# Mutating a nanobody against PRT6

The target was the E3 ubiquitin-protein ligase PRT6 from Arabidopsis thaliana.

Target sequence: RLGSGGGVCGSVWGQNDIAYRCRTCENDPTCAICVPCFQNGDHNSHDYSIIYTGGGCCDCGDETAWKPDGFCSNHKG

Starting nanobody, numbered sequentially: QVQLQESGGGLVQAGGSLRLSCAASGSTSSIKTTGWYRQAPGKEREQVAGIKSSGIIFYADSVKGRFTISRDNDTVYLQMNSLKPEDTAVYYCAAQDGASFSSLDYIDYWGQGTQVTVSS

The predicted pose of the binder on its target:
């Protein structure tokens, strides 16, 4: 069941998929989260921007890459 | 500075296996995230697999179940099984000191590449 039990999102991106950076929540500029995780998290007052990916995966739920306060409700591990 | 050197490429028949290695040298303690990319003629460079600083591993959908990425000290491996002609490409090792792999623009270090050719 989605969101139950926490954990890392890990959705994999291909070329030119859309993701979000958030300077408030990211641990460094290489980090990003997918659109669903961004929208389902609290980023309204944050310094965020859209990027087009070259690969990688969503960092929601991964506290080495993203601050826990910025995780969506499904990945608050 | 960090230097990456790939090895293990070559010619193999479809269904075969190859193991690529990426040896890192220099100030390797700064490397947190490593991965493999590939570029076929006339195509954009695409991600194949990666290991985030957290240890989380991810694969492109096209290689899941066939390729395995691993790391041992300063060497990153890509075990490629059940190879197909469409896997033919130059394979590049990549590394950077950030936690993740959101964009090619943030890749700090690239190897020179190793050719993999899969014949039918």
């Amino acid at each position: 069941r989605l969101g139950s039990g926490g954990g890392v999102c890990g959705s994999v991106w291909g070329q030119n998929d859309i993701a979000y950076r958030c300077r408030t929540c990211e641990n460094d500029p290489t980090c990003a989260i997918c659109v669903p995780c961004f929208q389902n998290g609290d980023h309204n007052s944050h310094d965020y921007s859209i990027i087009y990916t070259g690969g990688g995966c969503c960092d929601c739920g991964d506290e080495t890459a993203w601050k826990p306060d910025g995780f969506c409700s499904n990945h608050k591990g | 500075q960090v230097q990456l050197q790939e090895s293990g490429g070559g010619l193999v028949q479809a269904g075969g296996s190859l193991r690529l290695s990426c040896a890192a040298s220099g100030s390797t303690s700064s490397i947190k995230t490593t991965g493999w990319y590939r570029q076929a003629p006339g195509k954009e460079r695409e991600q194949v697999a990666g290991i985030k600083s957290s240890g989380i591993i991810f694969y492109a959908d096209s290689v899941k179940g066939r390729f395995t990425i691993s790391r041992d000290n300063d060497t990153v491996y890509l075990q490629m099984n059940s190879l197909k002609p469409e896997d033919t490409a130059v394979y590049y090792c990549a590394a950077q000191d950030g936690a993740s792999f959101s964009s090619l623009d943030y890749i700090d270090y690239w190897g020179q590449g190793t050719q993999v050719t899969v014949s039918s």

All structures and binding outcomes here were computed, not measured.

## 1. S100Y/F101L/L104F

Computationally, the binder carrying S100Y/F101L/L104F bound far less favorably than the parent sequence. No reliable complex emerged. In the parent's CDR3, Ser100 had nestled against target Thr30 and Cys31 and hydrogen-bonded to target Asp59, so tyrosine may have been too bulky there.

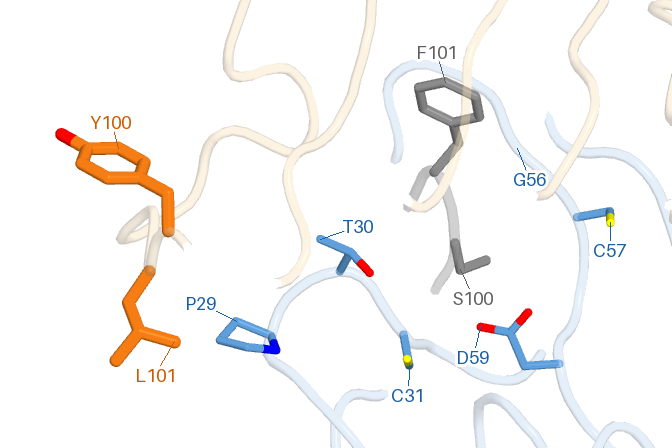
S100Y and F101L near target Thr30, Gly56 and Asp59, overlaid on the parent's pose, with old side chains gray, new ones orange and target residues blue. In every panel, a dashed line is a polar contact in that particular model; the text goes by what most predictions agree on, which may be fewer bonds.

## 2. K52Q/Y59L/A99S

Checked in silico, K52Q/Y59L/A99S looked like a major downgrade. Its position on the target was uncertain. Binder Lys52, in CDR2, had formed salt bridges with target Asp59 and Asp62, which neutral glutamine could not reproduce.

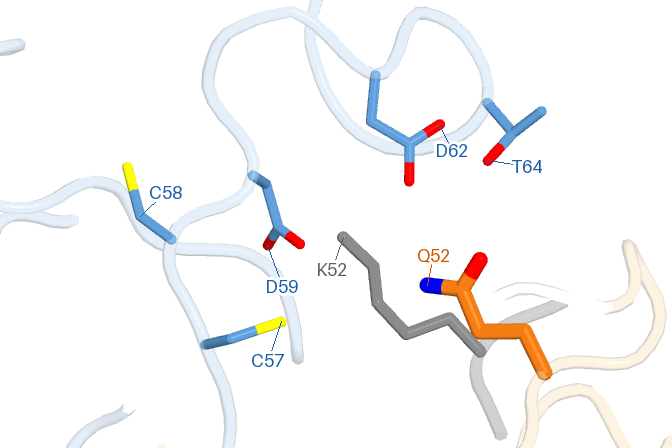
K52Q near target Asp59 and Asp62, overlaid on the parent's pose.

## 3. K52H/I56A/Y106E

Where K52H/I56A/Y106E was made, predicted affinity fell steeply. Without a dependable model, the causes could only be inferred. Histidine is shorter than lysine and mostly uncharged, alanine offered target Val8 less surface than isoleucine, and glutamate removed the binder ring that had rested on target Pro29 and Thr30.

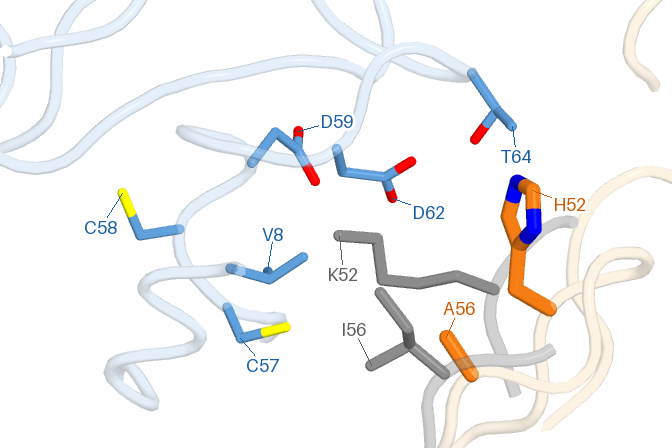
K52H and I56A near target Val8, Asp59 and Asp62, overlaid on the parent's pose.

## 4. G98K/F101V/S103Y

Carrying G98K/F101V/S103Y, the binder was predicted to be weaker than the parent sequence. Its Lys98 reached target Asp28 and Thr30, Val101 kept the backbone hydrogen bond to target Gly56, and Tyr103 met target Thr30 and Ile51. However, binder Ser54 lost its hydrogen bond to target Asp62, and binder Gln47 and Lys52 also lost contacts. The gains in CDR3 apparently came at a cost elsewhere.

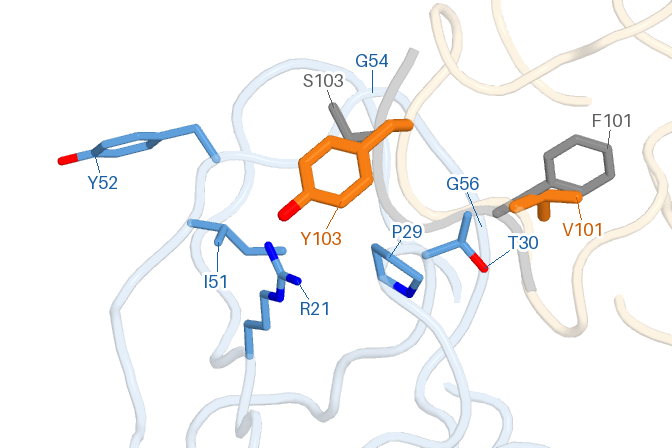
F101V and S103Y with target Thr30, Ile51 and Gly56.

## 5. T33F/Q96A/G98S

The takeaway for T33F/Q96A/G98S was that modelled binding deteriorated sharply. No convincing arrangement was found. Binder Gln96 had leaned on target Thr30, but Gly98 only grazed the target and Thr33 made no consistent contact, so the contacts hardly explained a drop this large.

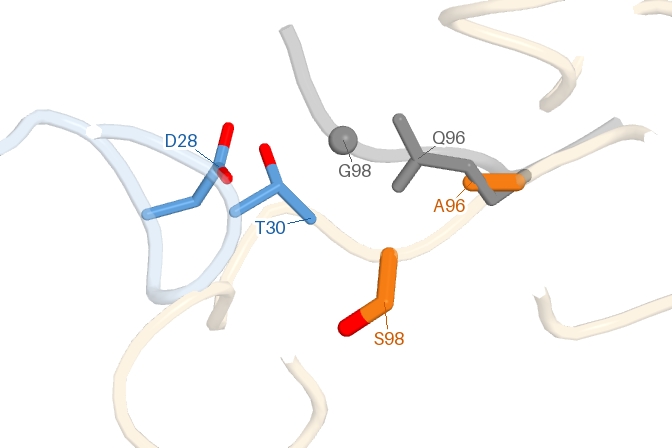
G98S and Q96A near target Asp28 and Thr30, overlaid on the parent's pose.

## 6. F58H/Q96S/A99H

Computationally, the binder carrying F58H/Q96S/A99H bound favorably compared with the parent sequence. Its His99 kept alanine's backbone hydrogen bonds to target Asp28 and Thr30, added a side-chain bond to Asp28, and lay against target Thr64 as well as Ala65. Binder His58 preserved the ring contact with target Gly56 and Cys57, Ser96 drew away from target Thr30, and Lys52 gained a bond to the backbone of target Cys58.

A hydrogen-bonding ring beside an aspartate plausibly helped, although no mutation was tested alone. This variant became the parent sequence.

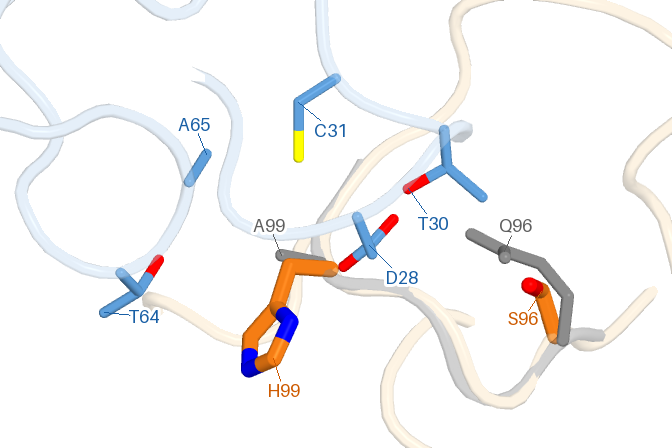
A99H and Q96S with target Asp28, Thr30, Thr64 and Ala65.

## 7. I56Q/Y59T/S100E

In silico, I56Q/Y59T/S100E looked like a severe downgrade from the new parent. The complex could not be modelled reliably. Glutamate replaced binder Ser100's hydroxyl with a longer, charged group, probably unwelcome beside target Asp59, while glutamine made the contact with target Val8 more polar.

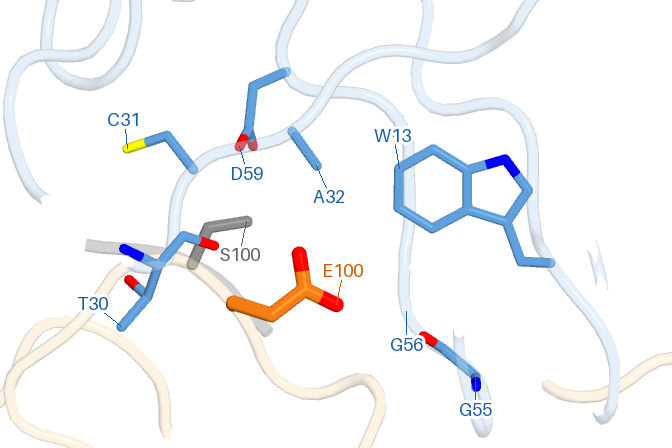
S100E with target Thr30, Cys31 and Asp59.

## 8. S54L/G98R/S100A

With S54L/G98R/S100A, expected affinity dropped a long way. No binding mode stood out. Binder Ser54 and Ser100 both lost hydroxyls that had bonded to target Asp62 and Asp59, respectively. Alanine adds no bulk, hinting that smallness alone was insufficient at position 100, though the other mutations may have been responsible.

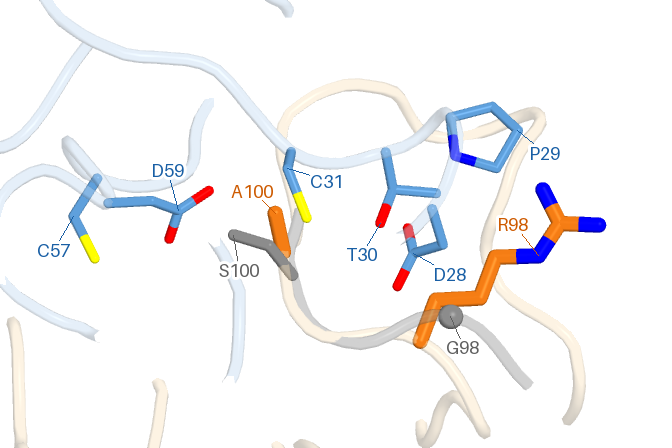
S100A and G98R with target Asp28, Thr30 and Asp59.

## 9. S54R/H99D/F101V

Carrying S54R/H99D/F101V, the binder was probably much weaker than the parent sequence, according to the prediction. Its placement was unresolved. Aspartate at binder position 99 may have been repelled by target Asp28, histidine's former partner. Arginine at 54 matched target Asp62 in charge but was far larger than serine.

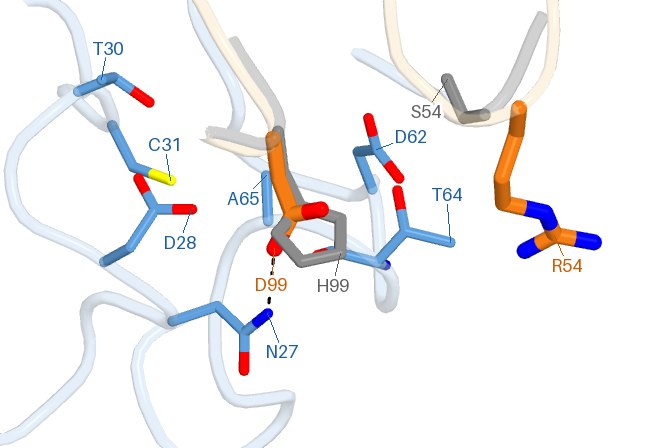
H99D and S54R with target Asp28, Asp62 and Thr64.

## 10. K52R/S54H/S103L

For K52R/S54H/S103L, the takeaway was a large decline in computed binding. No trustworthy structure resulted. In the parent, Lys52 had engaged target Asp59 and the backbone of target Cys57 and Cys58. Arginine kept the charge, but its broad, flat tip may not have fitted, particularly with histidine replacing binder Ser54 nearby.

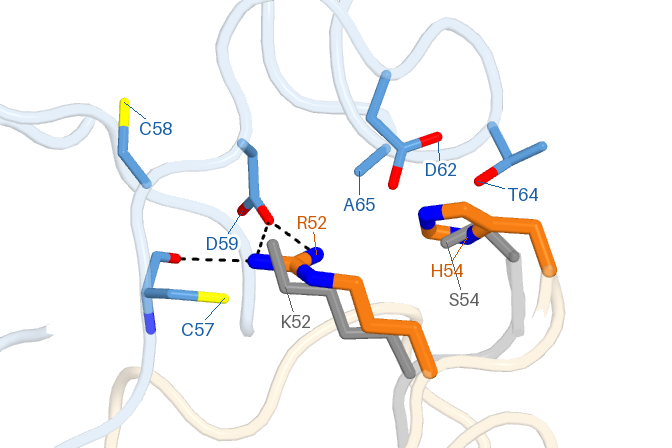
K52R and S54H with target Cys57, Cys58, Asp59 and Asp62.

## 11. G98M/S100R/S103N

Computationally, the G98M/S100R/S103N variant bound much less well than the parent sequence. It found no well-defined position. Arginine might in principle have paired with target Asp59, but the spot that binder Ser100 occupied against target Thr30 and Cys31 probably left too little room.

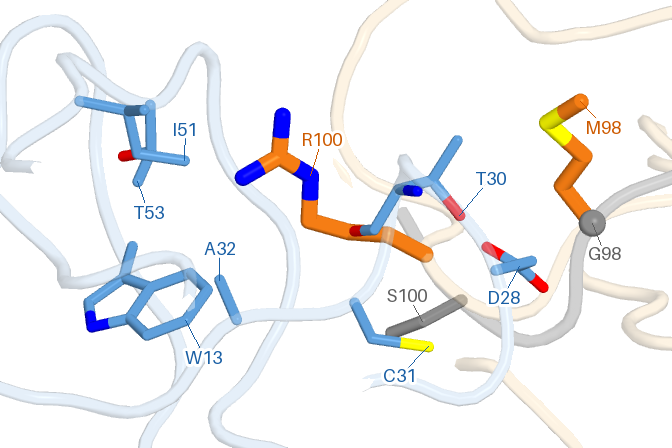
S100R and G98M with target Asp28, Thr30 and Cys31.

## 12. S54N/I56W/S100D

Checked in silico, S54N/I56W/S100D appeared to be a substantial downgrade. The modelled complex was unreliable. Aspartate at binder position 100, though short, would have exchanged a hydrogen bond for likely repulsion from target Asp59. The larger CDR2 residues may also have crowded target Val8 and Asp62.

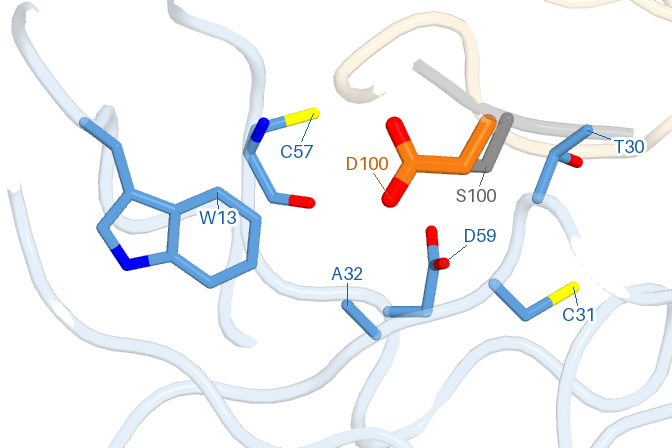
S100D with target Thr30, Cys31 and Asp59.

## 13. S54L/H99T/F101I

Where S54L/H99T/F101I was made, predicted affinity declined. Binder Thr99 hydrogen-bonded to target Asn27 and Asp28, and framework Glu44 bonded to target Gln15 as Arg45 let go. But binder Leu54 could not bond to target Asp62, and Ile101 and Ser102 lost the backbone-to-backbone bonds with target Thr30 seen in this parent. Those losses seemingly outweighed the gains.

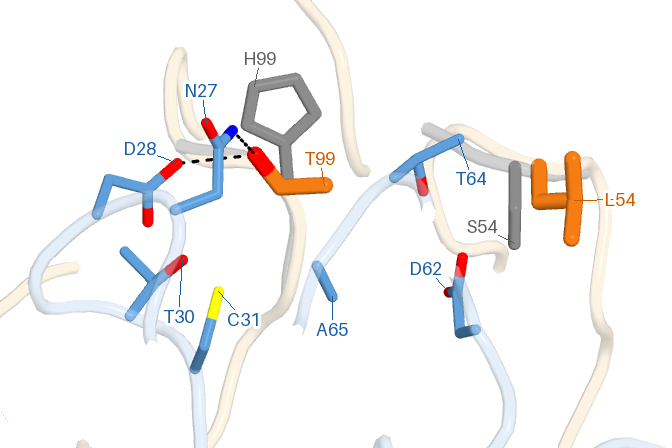
H99T and S54L with target Asn27, Asp28, Asp62 and Thr64.

## 14. S54D/I56L/S100R

Carrying S54D/I56L/S100R, the binder was expected to be far weaker than the parent sequence. No credible complex formed in the model. Binder Asp54 would have faced the like-charged target Asp62, and arginine again displaced the compact Ser100. Either could have masked the effect of the conservative I56L.

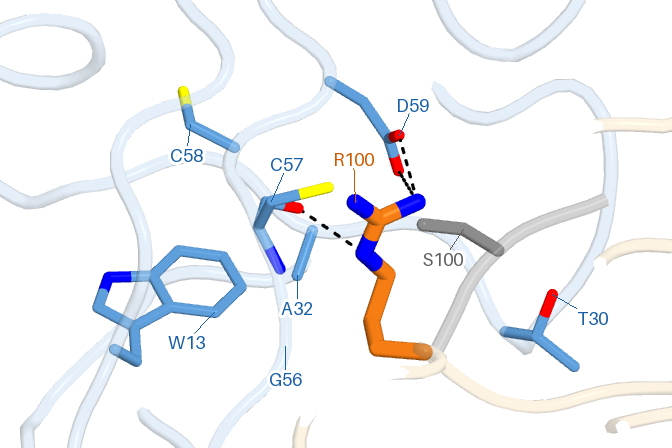
S100R with target Trp13, Thr30 and Asp59.

## 15. G98S/H99S/F101Y

The takeaway for G98S/H99S/F101Y was that predicted binding worsened greatly. The binder's orientation was uncertain. Serine at 99 gave up the ring lying against target Thr64 and Ala65, yet the starting design had managed with alanine. Losing binder Gly98's flexibility may have mattered, but the contacts did not settle it.

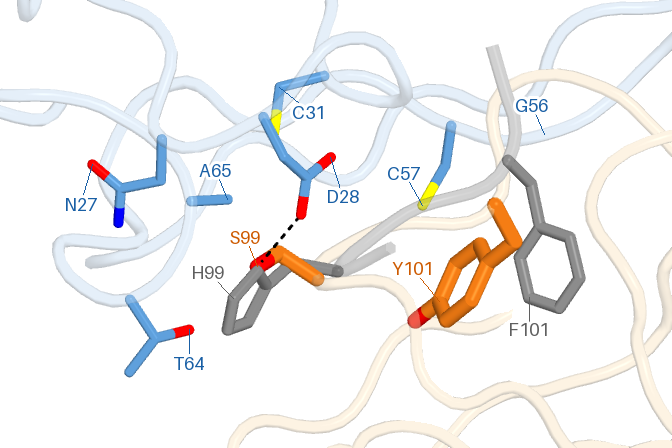
H99S and F101Y with target Asp28, Gly56, Thr64 and Ala65.

## 16. I56L/Y59D/S102W

Computationally, the binder carrying I56L/Y59D/S102W bound far more favorably than the parent sequence. Binder Ser102 had rested only on target Thr30, whereas tryptophan spread across target Trp13, Arg21, Thr30, Cys31, Ala32, Ile51 and Tyr52. It also retained the backbone bonds to target Thr30 and Gly54 and a bond to target Pro29's backbone.

Binder Leu56 stayed against target Val8 but left Asp62, and binder Asp59, like the tyrosine before it, only brushed target Val12. Elsewhere, binder His58 and Leu104 gained contacts, while Lys52 and Ser53 lost some. Filling a largely hydrophobic patch with an indole ring was the likeliest source of the gain, though S102W was not isolated. All three mutations were kept.

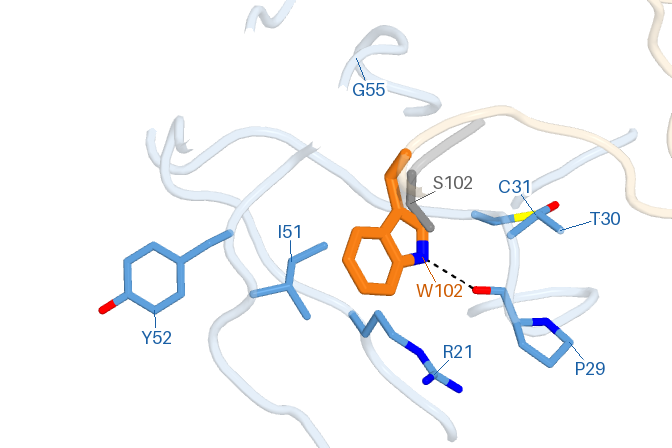
S102W with target Arg21, Pro29, Thr30, Ile51 and Tyr52.

## What the predictions favor

The best design combined F58H/Q96S/A99H with I56L/Y59D/S102W. It had a confidently modelled interface and was predicted to bind far better than the starting nanobody.

Final sequence: QVQLQESGGGLVQAGGSLRLSCAASGSTSSIKTTGWYRQAPGKEREQVAGIKSSGLIHDADSVKGRFTISRDNDTVYLQMNSLKPEDTAVYYCAASDGHSFWSLDYIDYWGQGTQVTVSS

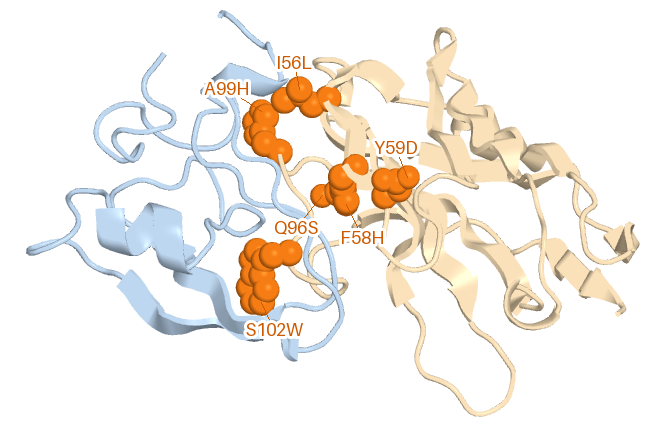
The final complex, with the target pale blue, the binder pale orange and side chains that differ from the start as orange spheres.

The predictions favored a CDR3 whose backbone, from 99 to 102, hydrogen-bonded to the target around Thr30. Its preferred side chains were histidine at 99 for target Asp28, a small hydroxyl at 100 for target Asp59, and a large aromatic at 102 for the patch around target Trp13, Ile51 and Tyr52. Binder Tyr106 added a bond to target Arg21.

In CDR2, they favored lysine at 52 for target Asp59 and Asp62, an aliphatic residue at 56 for target Val8, and a ring at 58 over target Gly56 and Cys57. Framework Gln47 supported these by engaging target Gly55 and Gly56.

They argued against acidic residues facing the target's aspartates and against bulk at binder position 100. Every variant replacing binder Lys52, Ser54, Gly98, Ser100 or Phe101 was predicted to bind worse. Because mutations always came in groups, those residues are best preserved as a precaution, with none shown to be essential alone.